Engineer: This site poses a problem of charge. Arginines and a lysine crowd one stretch of the surface, yet acidic residues sit among them, and a loop offers its backbone to hydrogen bonds. A binder needs acids in some places and bases in others. The target is a putative NAD(P)H nitroreductase from Actinomycetes, possibly one domain of it.

Target sequence: MDVMTAVLTRRSEHVLHAPAPDDAEFTYLLRGASLAPDHGRLRPWRWILLRSEERAELGLSIAAETDAGAAETERLRNKYQRAPLSAALVFAPREHPVPEWEQLAAASCMAHSLMLLLHARDYGSIWRTGRLATSSAVGEFLGLRGSERLLGILDIGTPDAASGRSRRVPDDVSGNITRFKVPGDRAPGPAPAGSQGGR

Starting binder, an 85-residue minibinder: MLSLNKIKSKIDQELDKLYLDVDFFFLDFENFKPGDEIEGSYDDYYKGDIEYIVTLKVIYKPSKKDSVENLKIKITIRKRTEEDR

Co-folded model of the target and the binder:
């Protein structure tokens, strides 16, 4: 699959079935994703793979944190077990002259590259954030340390047979692009920013 | 006032009733209080090759008793069109 097709056809997959990549295939794809821009080659991230009933603790951690009743606890227990693989993305910032915001950008680029590589191998994925990523109880269950943060959980598997395969139509982004216009000069002179010169 | 966790739990329950596996984590409910309302849309929701927009509207009705029943939660789903670009 060429990169243009991968970018235009990849979508968040809400229904995922077995198979998912095994540990060897996940590691292989992650090595490729690790080539994403990362100043200092810090790899300020780690992945925790969850494949089985231990995922019930994701929902149970939230249920305990919110003092949920029995019905809500059962709902939450089941909510995060639907995919064959749940891969927790941990942001693990390094103490380093490279600022933390650049390290976060590196982790995000790596994660998106992994999602493209998964798609190129006929896997589907969805990056879940929300309550999972903001719950301190989930973070404790996953064993987050120090300044580590859960950026989310990727659910990974085989897309449902009804999943779409056509190229998506991108939005108009012309409003997100401007040409730099030199503000003024060393002398009183050029017209203000409303001038038509220098475009 | 309802806690942030109770508000989020009620929204998640309503989405689950509709089999909508989406969240609205970009909405700020931290200071959401009686008399407030908040609205947002989740894009990138596909059924087959058709993209849908899922809209959440939450109205926190004033009441003498704080209850999740005072949250009016409206969820709508519509096809994305050229007009949405």
């Amino acid at each position: 699959m060429d990169v243009m097709t991968a970018v235009l056809t990849r979508r968040s997959e809400h229904v995922l079935h077995a198979p998912a990549p095994d540990d060897a295939e996940f590691t292989y794809l992650l090595r490729g994703a690790s080539l994403a821009p990362d100043h200092g080659r810090l790899r300020p991230w780690r992945w925790i793979l969850l494949r089985s009933e231990e995922r019930a603790e994701l929902g149970l951690s939230i249920a305990a944190e919110t003092d949920a009743g029995a019905a809500e606890t059962e709902r939450l227990r089941n909510k995060y077990q639907r995919a064959p693989l749940s891969a927790a993305l941990v942001f693990a910032p390094r103490e380093h002259p490279v600022p933390e915001w650049e390290q976060l950008a590196a982790a995000s680029c790596m994660a998106h590259s992994l999602m493209l590589l998964l798609h190129a191998r006929d896997y589907g994925s969805i990056w879940r954030t929300g309550r999972l990523a903001t719950s301190s109880a989930v973070g404790e269950f996953l064993g987050l340390r120090g300044s580590e943060r859960l950026l989310g959980i990727l659910d990974i598997g085989t897309p449902d047979a009804a999943s779409g395969r056509s190229r998506r139509v991108p939005d108009d982004v012309s409003g997100n692009i401007t040409r730099f216009k030199v503000p003024g000069d060393r002398a009183p002179g050029p017209a203000p920013a409303g001038s038509q010169g220098g475009r | 006032m309802l806690s942030l966790n109770k508000i989020k739990s009620k929204i998640d329950q309503e989405l689950d009733k509709l089999y909508l596996d989406v969240d609205f984590f970009f909405l700020d409910f931290e200071n959401f209080k009686p008399g407030d309302e908040i609205e947002g849309s989740y894009d990138d929701y596909y059924k087959g090759d058709i993209e849908y927009i899922v809209t959440l509207k939450v109205i926190y009705k004033p009441s003498k008793k704080d209850s999740v029943e005072n949250l009016k939660i409206k969820i709508t789903i519509r096809k994305r069109t050229e007009e949405d670009r």

Analyst: One caution first: these structures and outcomes are all computed, not measured, and real binding may differ. In the starting model, helix 1 of the binder places D12 and D16 against target R131, R75 and K79. Binder loop residue D49 meets target R11 and the 164-166 loop, while binder R80 pairs with target D171.

Engineer: Step 1 is F24->D/I50->D, two loop positions in the binder. What do the old side chains do?

Analyst: Neither F24 nor I50 has a steady target contact. The pair scores far above the starting design, so both mutations carry forward as the new baseline. The new acids don't touch the target either. Binder Y19 now rests against target H14 and V15, but D21 loses its salt bridge with target R128. Acids may suit a surface this rich in arginine even from a distance, though the contacts don't show it.

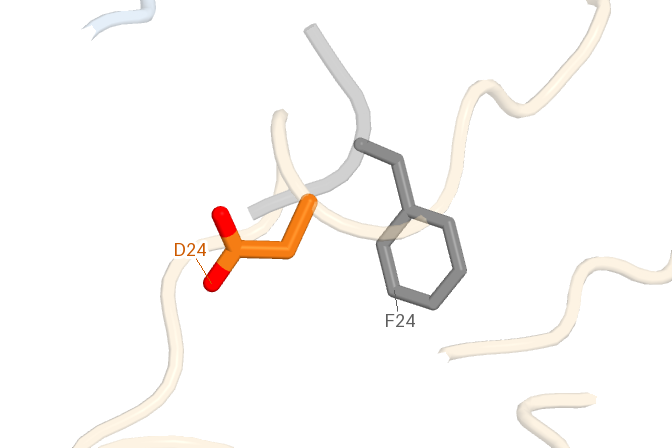
Close-up of F24->D, with the old side chain gray and the new one orange; no target residue, which would be blue, is close enough to be drawn. These views use one predicted model apiece and draw its polar contacts as dashes; the description keeps to bonds found in a majority of the models.

Engineer: Step 2 is D16->Q/R85->E. What is at stake?

Analyst: On helix 1, D16 forms salt bridges with target R75 and R82. In a loop at the binder's far end, R85 lies against target V169 and hydrogen-bonds to its backbone. The double mutation scores far below the baseline, which stays as it was. Q16 keeps only a backbone hydrogen bond to target R82, and E85 sits near target D171, acid facing acid. Lost charge pairing and new repulsion both fit the drop, but the pair can't apportion it.

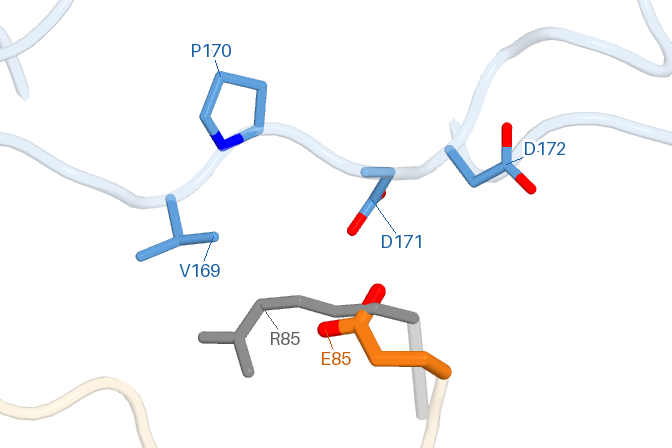
Close-up of R85->E with target V169, P170, D171 and D172.

Engineer: Step 3 is K8->I on helix 1 with D43->S on strand 1. Do those residues touch anything?

Analyst: Neither has a steady target contact. The predicted effect is positive, a plain gain, and both mutations join the baseline. I8 just grazes target R131, and S43 touches nothing. Next to it, binder D44 gains a hydrogen bond to target H14, and Y45 now reaches target R11. Removing the lysine's positive charge near target R131 may help, but the contacts don't settle the cause.

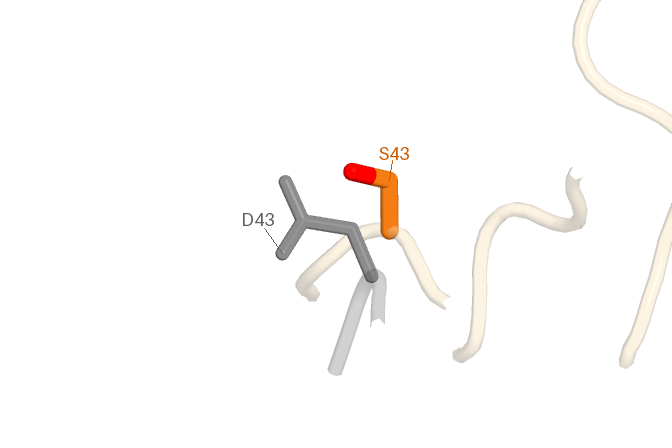
Close-up of D43->S; no target residue is close enough to be drawn.

Engineer: Step 4 changes two loop residues, Y19->M/R80->E. What do they hold now?

Analyst: Y19 lies against target V15 and R82, and its backbone hydrogen-bonds to target H14. R80 has its salt bridge with target D171. The double mutant scores below the baseline, so neither change is kept. M19 still covers V15 and R82 but loses the backbone bond, while E80 has no steady contact. An acid can't pair with D171, which probably hurts, though M19 may share the blame.

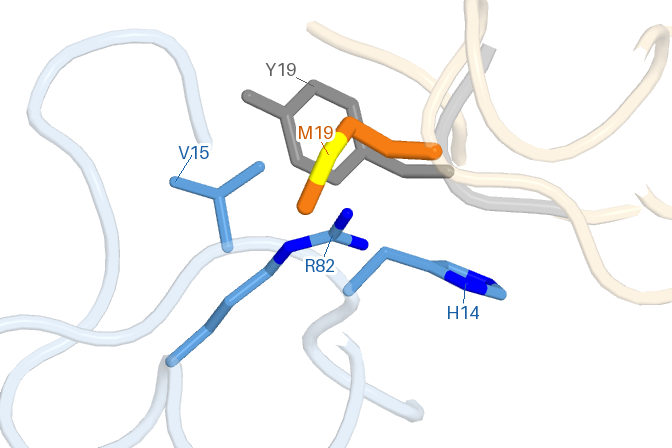
Close-up of Y19->M with target H14, V15 and R82.

Engineer: Step 5 is D16->W/Y45->E. Could a large aromatic replace the acid on the helix?

Analyst: In the baseline, D16 pairs with target R75 and R82 and lies along K79. Y45, in a loop, rests on target R11 and R168 and hydrogen-bonds to the backbone of V169. The predicted effect is strongly negative, and the baseline stands. W16 lies against K79 and R82 but can't form a salt bridge. E45 does gain one with R168, yet the V169 bond goes. Losing the acid at 16 is a likely cost; the share owed to position 45 is unclear.

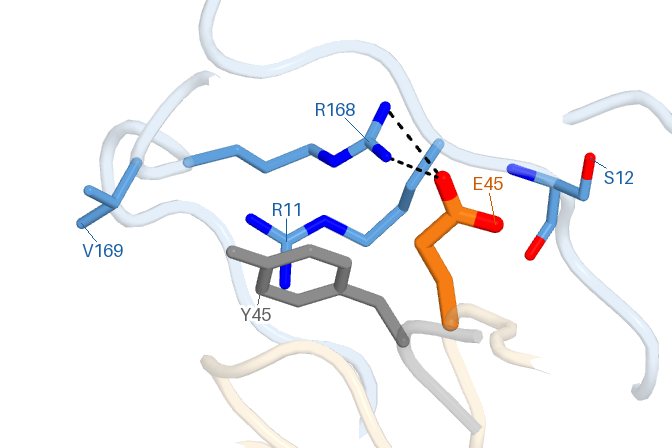
Close-up of Y45->E with target R11, S12, R168 and V169.

Engineer: Step 6 stays on helix 1 with N5->E/I7->L. Is either residue at the interface?

Analyst: N5 is, resting against target T66. I7 has no steady target contact. Together they score below the baseline and are dropped. E5 still meets T66, and L7 remains out of contact, so the contacts explain little. One possibility is that the new acid is unwelcome near target E65.

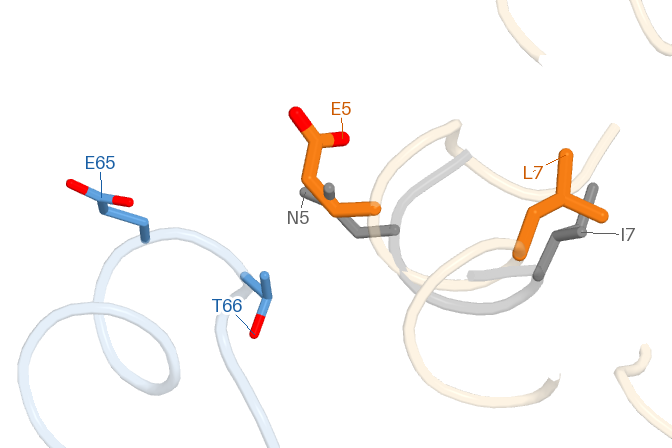
Close-up of N5->E/I7->L with target E65 and T66.

Engineer: Step 7 returns to the loops with L20->T/R80->H. Is histidine basic enough to stand in for arginine?

Analyst: R80 holds the salt bridge with target D171, while L20 only grazes target H14. The pair falls far below the baseline and isn't kept. Neither T20 nor H80 has a steady target contact. Histidine is shorter than arginine and often uncharged, so losing the D171 pairing is a reasonable suspect, though L20->T is not cleared.

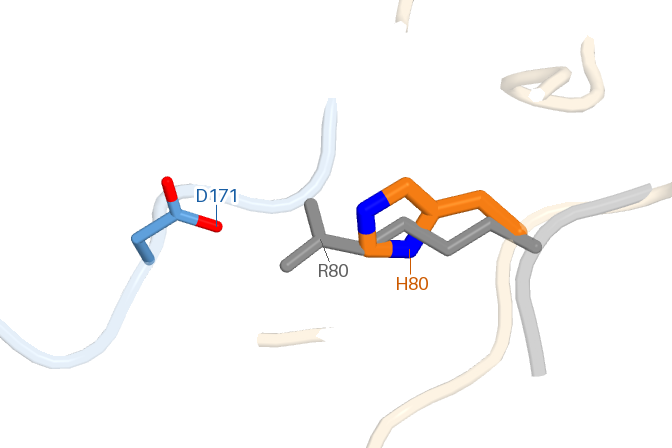
Close-up of R80->H with target D171.

Engineer: Step 8 is D21->E/Y46->E, which puts longer or extra acids in two loops. Shouldn't this basic surface like that?

Analyst: D21 has a salt bridge with target K79, and Y46 slightly touches target H14. On contacts alone the change looks good: E21 pairs with both K79 and R128, and E46 with R11 and R168. Even so, it scores far below the baseline, which is unchanged. Elsewhere, binder D23 loses its hydrogen bond to the backbone of target R131, and D12 ends up near target E72. Those losses may matter, but the contacts don't explain so large a fall.

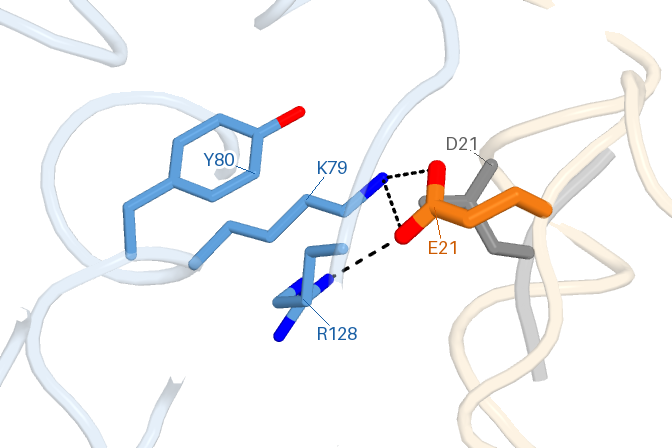
Close-up of D21->E with target K79, Y80 and R128.

Engineer: Step 9 is E37->D on strand 1 with D49->T in a loop. What does D49 contribute?

Analyst: Its side chain hydrogen-bonds to the backbone of target R165 and S166 and to S166 itself. E37 has no steady target contact. The predicted effect is strongly negative, so D49 and E37 stay. T49 still rests against target G164 and S166, but those hydrogen bonds are gone. Threonine lacks the carboxylate that serves this loop, a likely reason, though E37->D came along too.

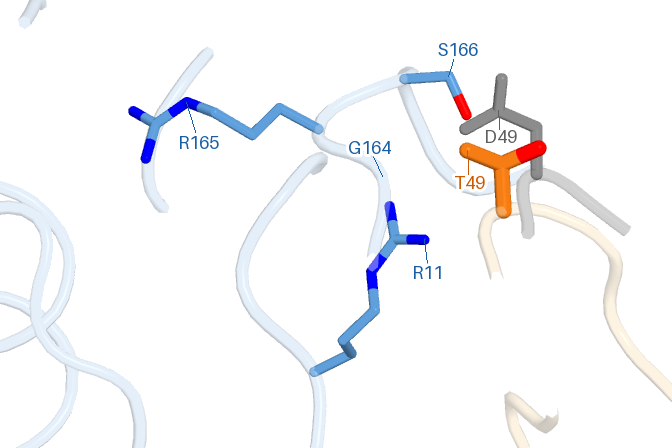
Close-up of D49->T with target R11, G164, R165 and S166.

Engineer: Step 10 is N5->A/D16->S. Will a small polar residue do at 16?

Analyst: N5 touches target T66, and D16 still pairs with target R75 and R82 beside K79. The double mutation scores below the baseline and is not carried forward. A5 keeps the T66 contact. S16 manages a hydrogen bond to R75 but no salt bridge. The missing negative charge is the likelier cost, since the contact at 5 survives.

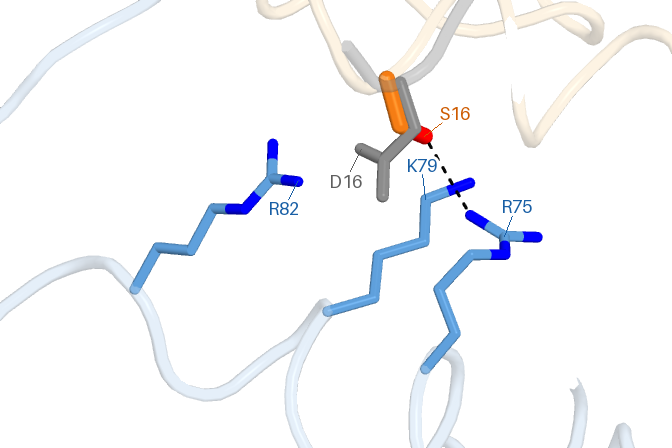
Close-up of D16->S with target R75, K79 and R82.

Engineer: Step 11 is D12->E/D16->A, two neighboring turns of helix 1. Can a longer acid at 12 cover for none at 16?

Analyst: D12 pairs with target R75, K79 and R131, and D16 with R75 and R82. The mutant scores far below the baseline, which holds. E12 keeps all three salt bridges, but A16 has no steady contact. Binder Q13 also loses its contacts with target E72. Alanine brings neither charge nor polarity, so an uncompensated loss at 16 seems likely, though E12 could contribute.

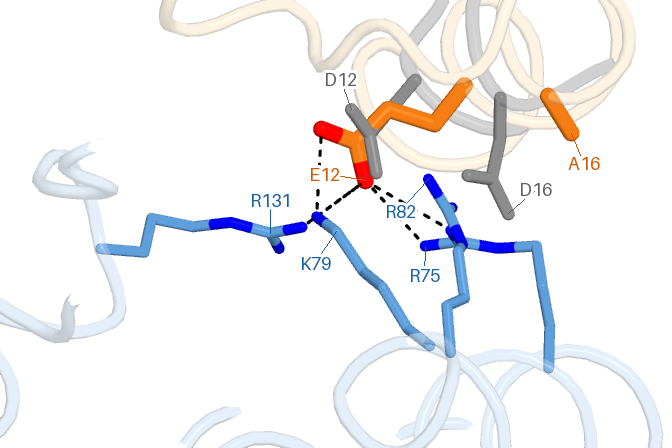
Close-up of D12->E/D16->A with target R75, K79, R82 and R131.

Engineer: Step 12 is Q13->E/D49->T. Helix position 13 faces an acid, doesn't it?

Analyst: Yes. Q13 hydrogen-bonds to target E72 and lies against both E72 and R75, while D49 serves the R165-S166 loop as before. The pair scores below the baseline, and neither mutation stays. E13 sets an acid beside E72, and T49 keeps only a backbone hydrogen bond to S166. Repulsion at 13 and lost side-chain bonds at 49 both fit, with no way to divide the cost.

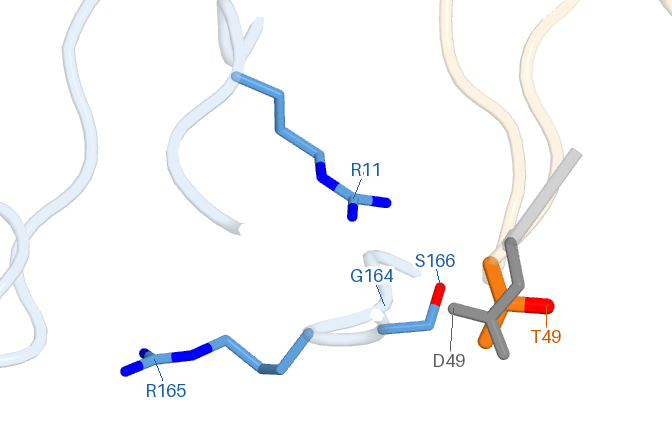
Close-up of D49->T with target R11, G164, R165 and S166.

Engineer: Step 13 is I38->R on strand 1 with R85->E. What does R85 do in this baseline?

Analyst: It rests on target V169 and forms a salt bridge with target D171. I38 has no steady target contact. The predicted effect is negative, and the baseline is retained. E85 has no steady contact, and R38 finds none either. Swapping a base for an acid gives up the attraction to D171, a plausible reason, although I38->R isn't ruled out.

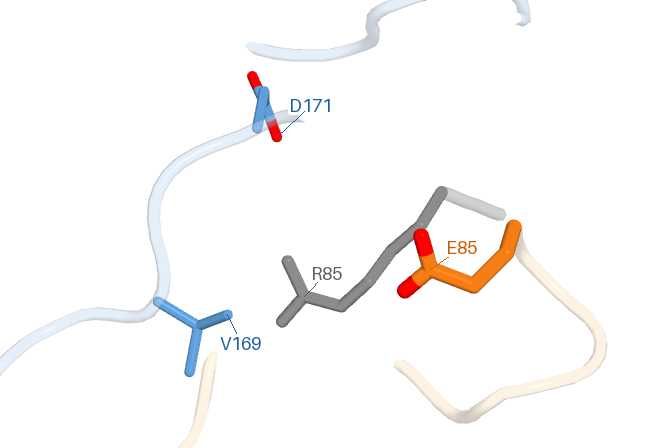
Close-up of R85->E with target V169 and D171.

Engineer: Step 14 is N5->K/D23->W. What would tryptophan replace?

Analyst: D23, in a loop, lies against target G130 and R131, with a salt bridge to R131 and a hydrogen bond to its backbone. N5 meets T66. This pair scores far below the baseline and is rejected. W23 still covers G130 and R131, but without the polar bonds, and K5 only grazes target E65 and T66. Bulk probably doesn't replace an acid beside an arginine, though K5 may add to the loss.

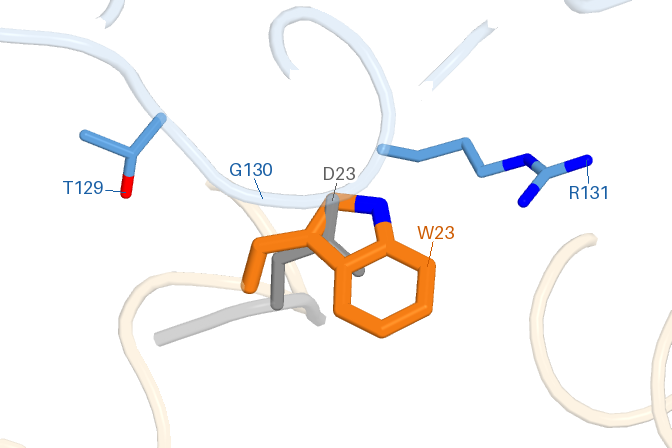
Close-up of D23->W with target T129, G130 and R131.

Engineer: Step 15 is Q13->Y/E37->D. Would an aromatic at 13 do better beside target R75?

Analyst: Q13 touches R75 already and hydrogen-bonds to target E72; E37 touches nothing on the target. The double mutation scores far below the baseline, which remains in place. Y13 stays against R75 but loses E72, and binder Y45 drops its hydrogen bond to the V169 backbone. Losing glutamine's polar contact may be part of it, but E37->D leaves the cause open.

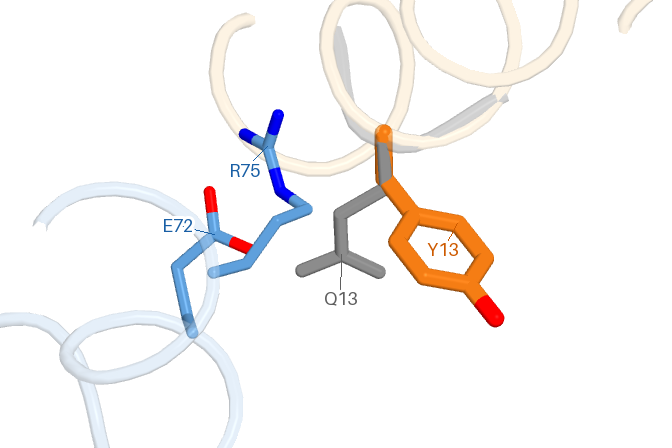
Close-up of Q13->Y with target E72 and R75.

Engineer: Which design stands at the end?

Analyst: The one from step 3, carrying F24->D, I50->D, K8->I and D43->S. It is predicted to be far better than the start.

Final binder: MLSLNKIISKIDQELDKLYLDVDDFFLDFENFKPGDEIEGSYSDYYKGDDEYIVTLKVIYKPSKKDSVENLKIKITIRKRTEEDR

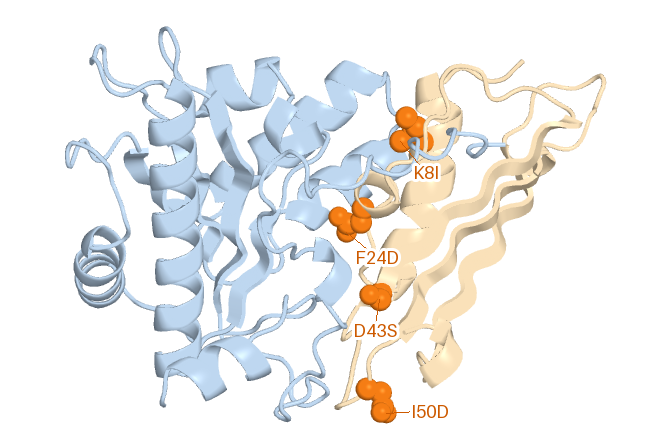
The whole final complex, with the target pale blue, the binder pale orange and the side chains that differ from the start as orange spheres.

Engineer: What, then, does this target want from a binder?

Analyst: The predictions favor matching each charge to its own neighborhood. On helix 1, position 16 wants an acid for target R75 and R82: glutamine, tryptophan, serine and alanine all come with lower scores, always alongside a second mutation. D12 serves the same basic patch, and glutamate there keeps the contacts but is untested alone. At 13, glutamine suits target E72 better than glutamate or tyrosine appears to, again in pairs.

In the loops, D23 suits target R131, and D49 suits the R165-S166 backbone; threonine at 49 falls short twice. Arginine is favored at 80 and 85, near target D171, where acids are best avoided. Y45 also looks worth keeping, with less certainty.

Two cautions remain. Extra salt bridges are no guarantee, as D21->E/Y46->E shows. And the gains came from positions with little or no target contact, so residues outside the interface deserve attention even when the contacts can't say why.